Student: The target is a HigB family toxin from a type II toxin-antitoxin system of Pseudomonadota, and the binder is a nanobody.

Target sequence: MKLIGRDKLKHGPQDVDRWLCAWCSEVAHAHWRRPEDVIEQFPNVRTRLGGDFLFPIGTSGYWLLLQVAFAQGIALILEMNNIDNHYGR

Starting design: QLQLVESGGGLVQAGGSMRLSCAASGSITTVEDGWHRQAPGKQRELVAAIYGDRTSYDDSVKGRFTISRDNTKNTVYLQMNSLKVEDTAVYYCARLVIRRGRLEDYWGQGTQVTVSS

Structure prediction before any mutation:
Amino acid sequence: MKLIGRDKLKHGPQDVDRWLCAWCSEVAHAHWRRPEDVIEQFPNVRTRLGGDFLFPIGTSGYWLLLQVAFAQGIALILEMNNIDNHYGR
Amino acid sequence: QLQLVESGGGLVQAGGSMRLSCAASGSITTVEDGWHRQAPGKQRELVAAIYGDRTSYDDSVKGRFTISRDNTKNTVYLQMNSLKVEDTAVYYCARLVIRRGRLEDYWGQGTQVTVSS
């Protein structure tokens, strides 16, 4: 896959940064044609409509949102969040 | 422990409106807040979700249903307008949380929505 949007990735603890490095490599070498291919490679991923995929990052409280355009072979990083960032409004 | 309680379901005529509420007690740190539904003899399906800065709707409810969140009340809403008989189902709220690197679902017990013609 052509992985785009790496600028959305935030610096985190060392284990988060290590996980992201490995994850980026796996996605860049992946050949996803349909949502099931993503789930097969990442069984803990959650899929949403419109090609959205929610990935937990290692054992941390961080997660990332990936959008996949299967026909174009593009994987776009949209957001990287800590679960604490969604509380309190 | 996180507990989710749905309210607001019942009987409504086609074309009518209804608002579902999902109050949560316990942890409020979530990846996603969502509504699912299960009609008799069908699999549970995602209806609407909020995650990060995005919302997602099933095509069958786009333009008719609106998901929203009131963080001060730790409550998620589903506003359902222009209801159809096909919307008849048990509606479940769900929260998606991270525990030890895994996404885990927490579910309410469900509220029945029945749309009559």

How does this design sit on the toxin?

Tutor: All the structures and binding effects we discuss are computed, not measured. Numbering is sequential along each chain.

In the binder's CDR1, I28, T29 and V31 rest against target Y87, I83 and W63 respectively, while E32 forms a salt bridge with target R48. In CDR2, Y51 and R54 lie on the target's strands around D52. In CDR3, I98 reaches target W63, and L103 and D105 engage target R46. This design is our first baseline, the running best against which each trial is compared.

Student: What does I98T in CDR3 do?

Tutor: It is predicted to bind worse. The isoleucine lies against target G61, W63 and I83, whereas the threonine variant has no reliable pose. A smaller, polar side chain probably suits this nonpolar patch less well.

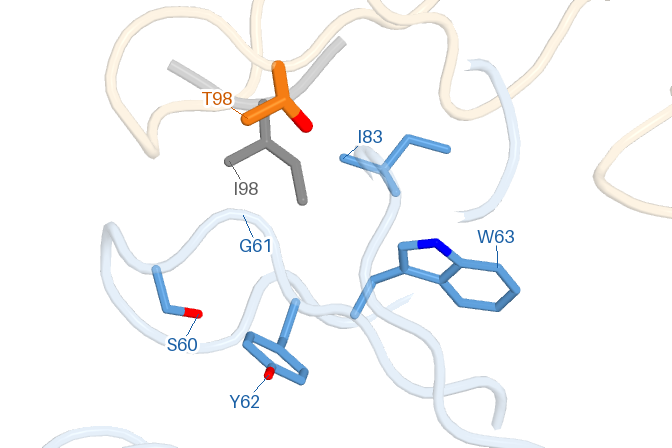
I98T near target G61, W63 and I83, with the old side chain gray, the new one orange and target residues blue. Throughout, dashed lines are the polar contacts of just the one model drawn; the text counts only contacts that most of the models share.

Student: And D58A in CDR2?

Tutor: Predicted binding is essentially unchanged, and the baseline keeps D58. Both side chains only graze target L49, so little seems to be at stake.

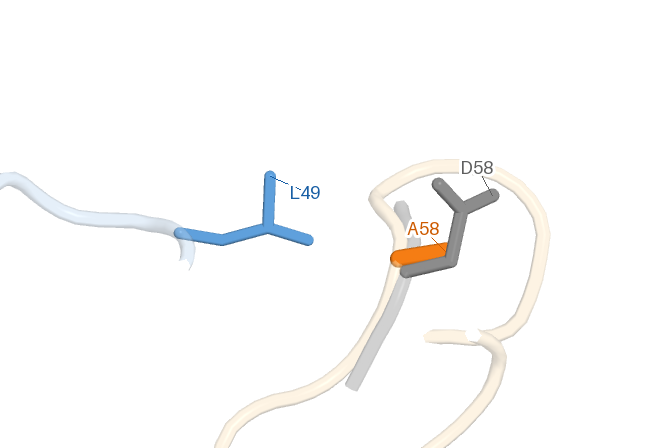
D58A beside target L49.

Student: What about R54K with Y57F, both in CDR2?

Tutor: The pair is computed to be unfavorable. Binder R54 forms a salt bridge with target D52 and touches L65 and L78, while Y57 just brushes target L49. The variant cannot be placed with confidence, and this trial doesn't separate the two substitutions.

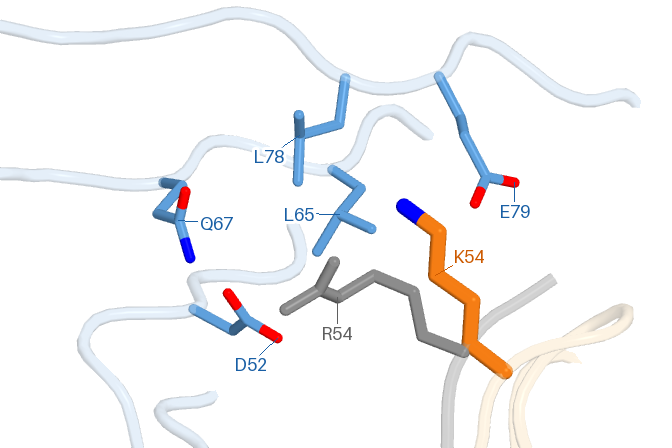
R54K overlaid on the earlier pose, near target D52, L65 and L78.

Student: How does V31I in CDR1 fare?

Tutor: Predicted binding is reduced. Valine sits against target W63, and with isoleucine the pose is uncertain. There may be little room for an extra carbon.

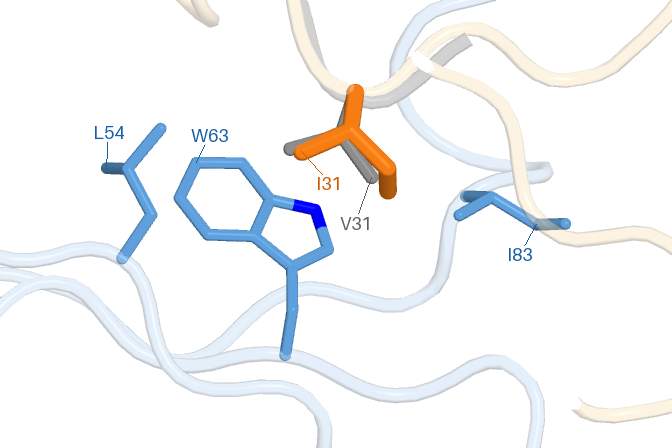
V31I overlaid on the earlier pose, near target L54, W63 and I83.

Student: And I28V, in the same loop?

Tutor: That variant is predicted to bind worse. Isoleucine leans on Y87 in a target helix. The shorter valine might reach it less well, but there is no dependable pose to confirm that.

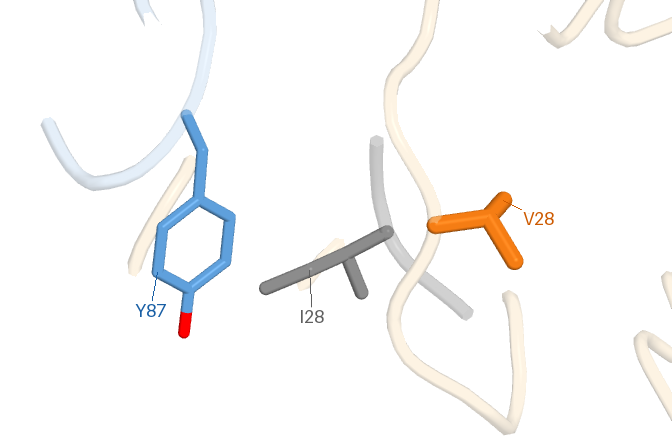
I28V overlaid on the earlier pose, beside target Y87.

Student: What happens with Y51L in CDR2?

Tutor: It is predicted to bind far better and becomes the baseline. Tyrosine contacts target R48, D52, L54 and L65, with a hydrogen bond to D52. Leucine gives up that bond and settles against target L54 and W63, suggesting that a compact, nonpolar side chain fits these strands better.

Other contacts shift too. Binder V31 gains target L54, framework L46 gains target L49, and a close approach between two negative charges, binder D53 and target E79, disappears. Binder R54 trades its D52 salt bridge for a hydrogen bond to the target's L78 backbone, and I98 loses target I83.

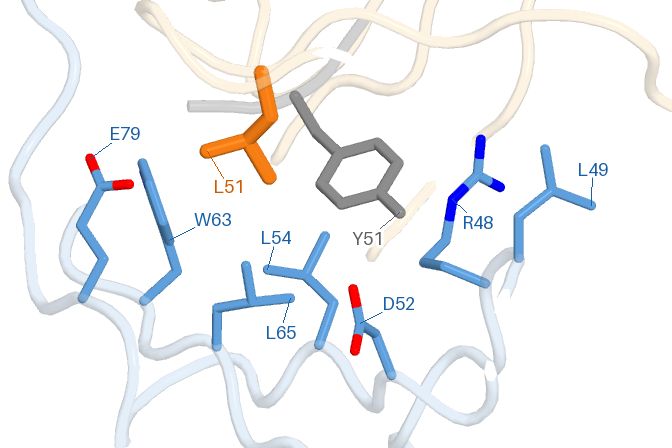
Y51L among target R48, D52, L54, W63 and L65.

Student: What about T29P in CDR1 with S56T in CDR2?

Tutor: Predicted binding is improved, and both carry forward. Proline keeps threonine's contact with target I83 and adds the helical H86. At binder position 56, serine rests on target L49, while threonine only skims L49 and D52. Binder R54 regains target D52 as a salt-bridge partner, losing its bonds to L78 and E79, and I98 recovers target I83. Proline may steady the loop, but neither substitution can be credited alone.

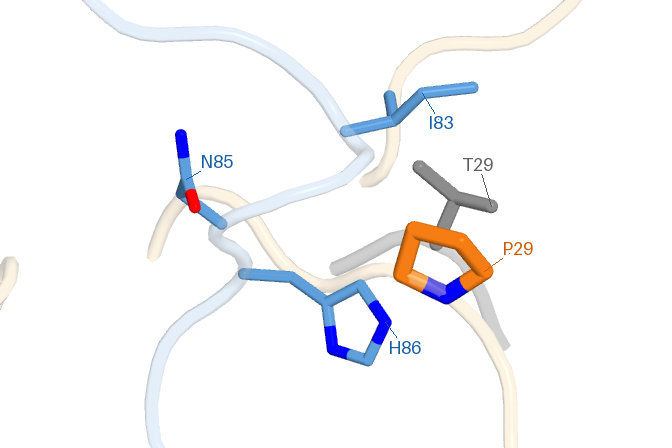
T29P beside target I83, N85 and H86.

Student: How about E32W in CDR1?

Tutor: It is computed to be strongly unfavorable. The glutamate's salt bridge with target R48 is gone, and the binder adopts a different pose, with tryptophan against target Q72. Lost charge pairing, added bulk or both could be responsible.

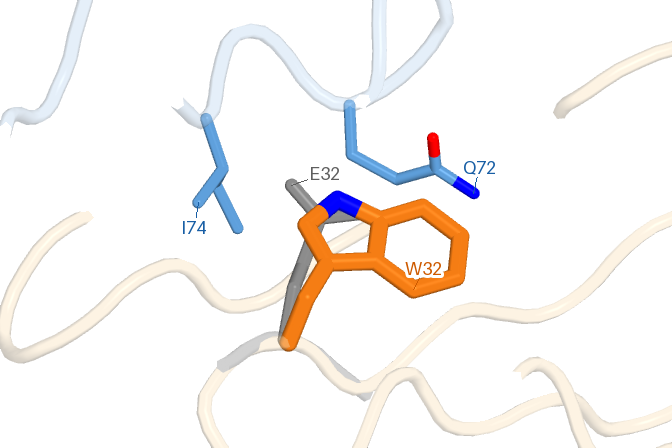
E32W near target Q72 and I74, with the earlier binder overlaid on the variant's pose.

Student: And I28W?

Tutor: Predicted binding is greatly reduced. In this baseline, isoleucine hardly reaches target R89, and tryptophan makes only glancing contact with target H86. Binder I98 loses target P56, but these small changes don't explain so large an effect.

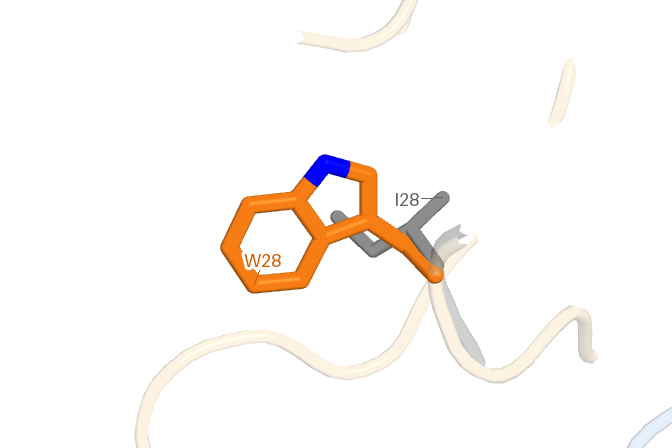
I28W, with no target residue close enough to be drawn.

Student: What does G101A in CDR3 do?

Tutor: It is predicted to bind worse. Glycine lightly touches target P56, G58, T59 and S60, while alanine presses on T59 in a target loop. That firmer contact doesn't account for the result; perhaps CDR3 needs glycine's backbone freedom.

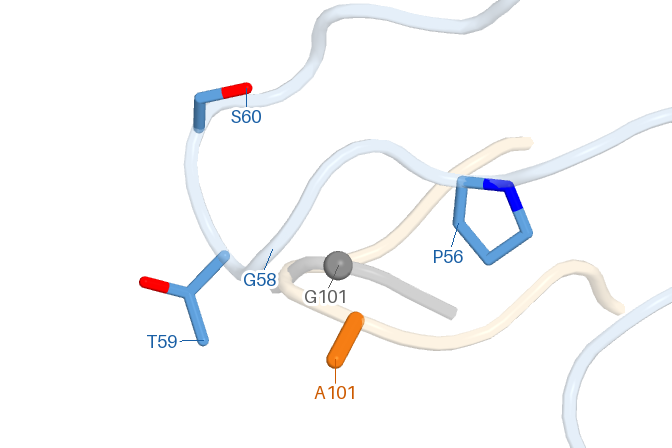
G101A near target P56, G58, T59 and S60.

Student: And D105M, further along CDR3?

Tutor: This is computed to be highly unfavorable. Aspartate pairs with the positive charge of target R46, which neutral methionine cannot do. No reliable pose emerges, suggesting that the salt bridge helps anchor the loop.

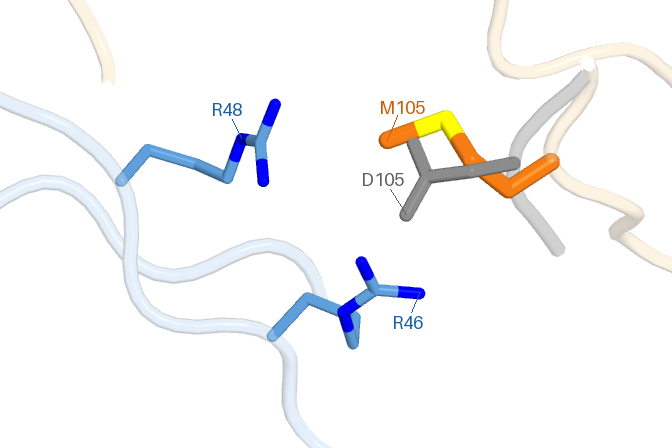
D105M overlaid on the earlier pose, near target R46 and R48.

Student: How does L103F, also in CDR3, compare?

Tutor: It is predicted to bind better and joins the baseline. Phenylalanine keeps leucine's backbone hydrogen bond to target R46 and its contacts with R46, L54 and P56, then adds F55 and W63. Binder I98 also gains target W63, though V31 loses target L54. The broad ring seems to cover this largely nonpolar surface more fully.

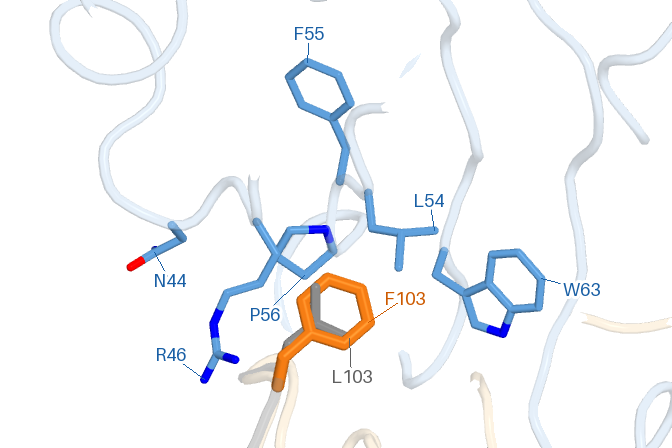
L103F among target R46, L54, F55, P56 and W63.

Student: What about V31S?

Tutor: Predicted binding is sharply reduced. Valine rests on target W63, which serine scarcely reaches. Binder L51 also loses target L54, and binder R54 loses target L78. Together with the earlier isoleucine result, this suggests a site for a nonpolar group of about valine's size.

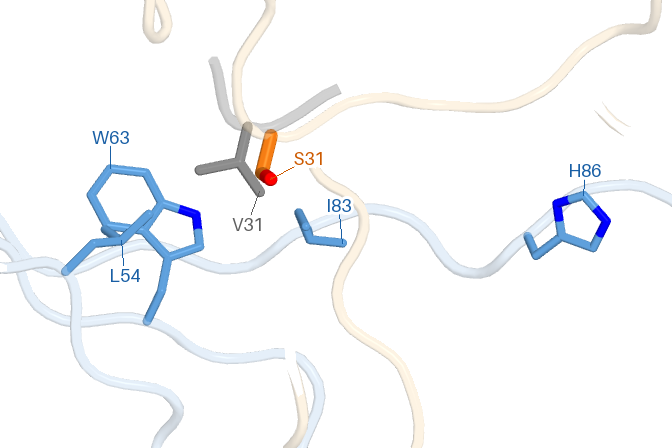
V31S near target L54, W63, I83 and H86.

Student: What does R54K do by itself?

Tutor: It is computed to be unfavorable. Lysine preserves the salt bridge with target D52 but lies against L65 instead of L78, and binder L46 loses target R48. Charge alone seems insufficient, so arginine's reach and flat end group may matter.

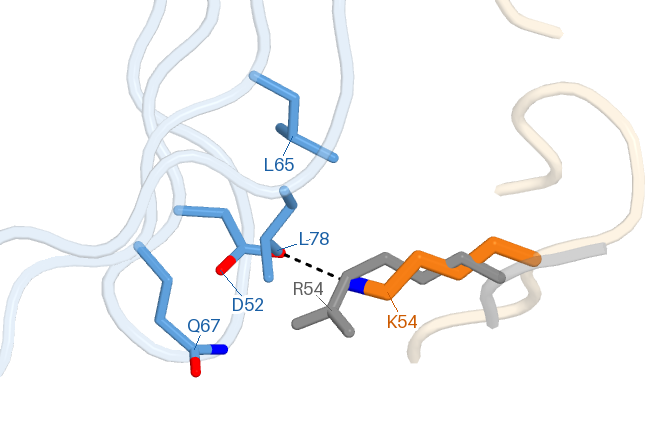
R54K among target D52, L65, Q67 and L78.

Student: And D58V in CDR2 with L96Q in CDR3?

Tutor: That variant is predicted to bind far worse. Binder position 58 stays in marginal contact with target L49. L96 only skirts target R46, R48 and L54, whereas glutamine hydrogen-bonds to R46. Other hydrogen bonds appear, but binder F103 loses target W63. The neutral result for D58A makes L96Q the likelier cause, though neither substitution is isolated.

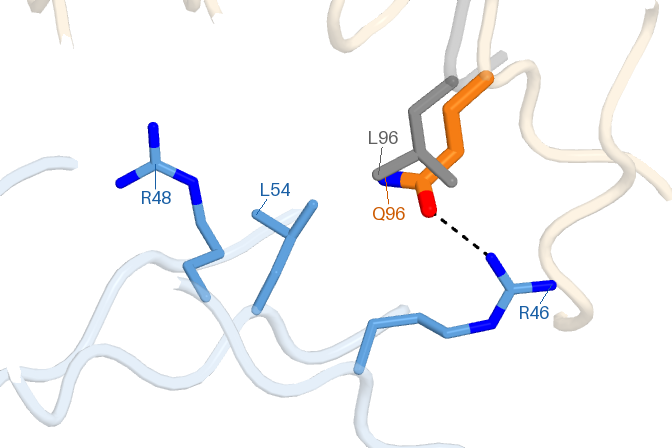
L96Q near target R46, R48 and L54.

Student: What about R54K with F103E?

Tutor: Predicted binding is greatly reduced. The variant has no trustworthy pose to compare with arginine's hold on target D52 and L78 or the ring's contacts around target P56 and W63. Since R54K alone costs less, F103E probably adds to the loss by bringing a charge to a largely nonpolar patch.

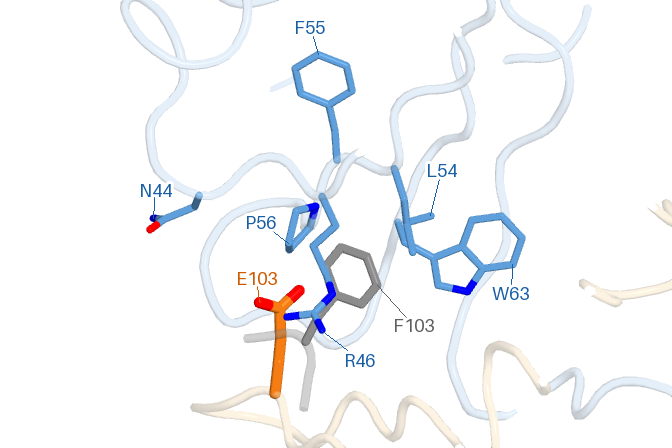
F103E near target R46, L54, F55, P56 and W63.

Student: And F103A?

Tutor: It is predicted to bind worse. Alanine still touches target R46 but loses the backbone hydrogen bond and the contacts with L54, F55, P56 and W63. Binder L51 and I98 lose contacts too, so the ring may also support its neighbors' packing.

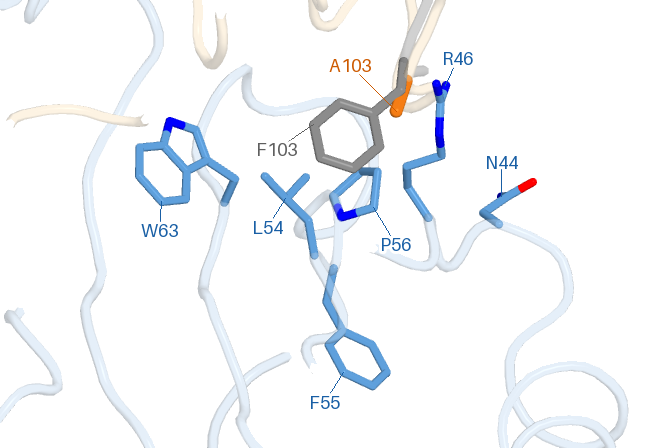
F103A near target R46, L54, F55, P56 and W63.

Student: Which design comes out best overall?

Tutor: The one carrying T29P, Y51L, S56T and L103F. It is predicted to bind far better than the start, with a confidently modelled interface.

Final design: QLQLVESGGGLVQAGGSMRLSCAASGSIPTVEDGWHRQAPGKQRELVAAILGDRTTYDDSVKGRFTISRDNTKNTVYLQMNSLKVEDTAVYYCARLVIRRGRFEDYWGQGTQVTVSS

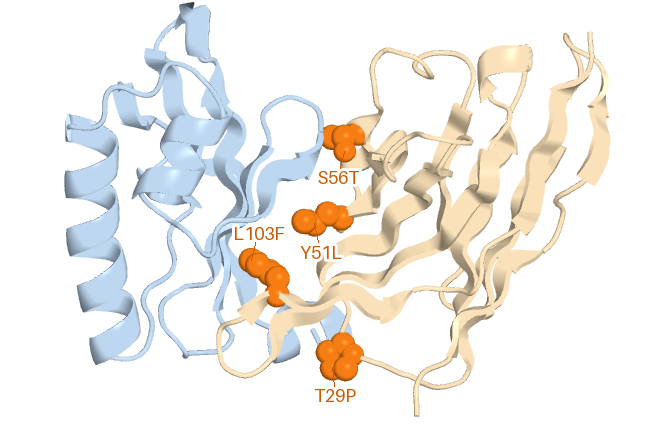
The final complex, with the target pale blue, the binder pale orange and side chains that differ from the start as orange spheres.

Student: So what does this target want from a binder?

Tutor: The predictions favor closely fitted nonpolar side chains over target L54, P56 and W63: valine at binder position 31, leucine at 51, isoleucine at 98 and phenylalanine at 103. Around them, they favor salt bridges from binder E32, R54 and D105 to target R48, D52 and R46 respectively. Binder P29, against target I83, is supported only in combination with T56, and I28 and G101 are preferred for less clear reasons.

They argue against removing those charges, replacing binder R54 with lysine, putting small or polar residues on the nonpolar patch, or enlarging V31. At this site, fit appears to count for more than an extra hydrogen bond.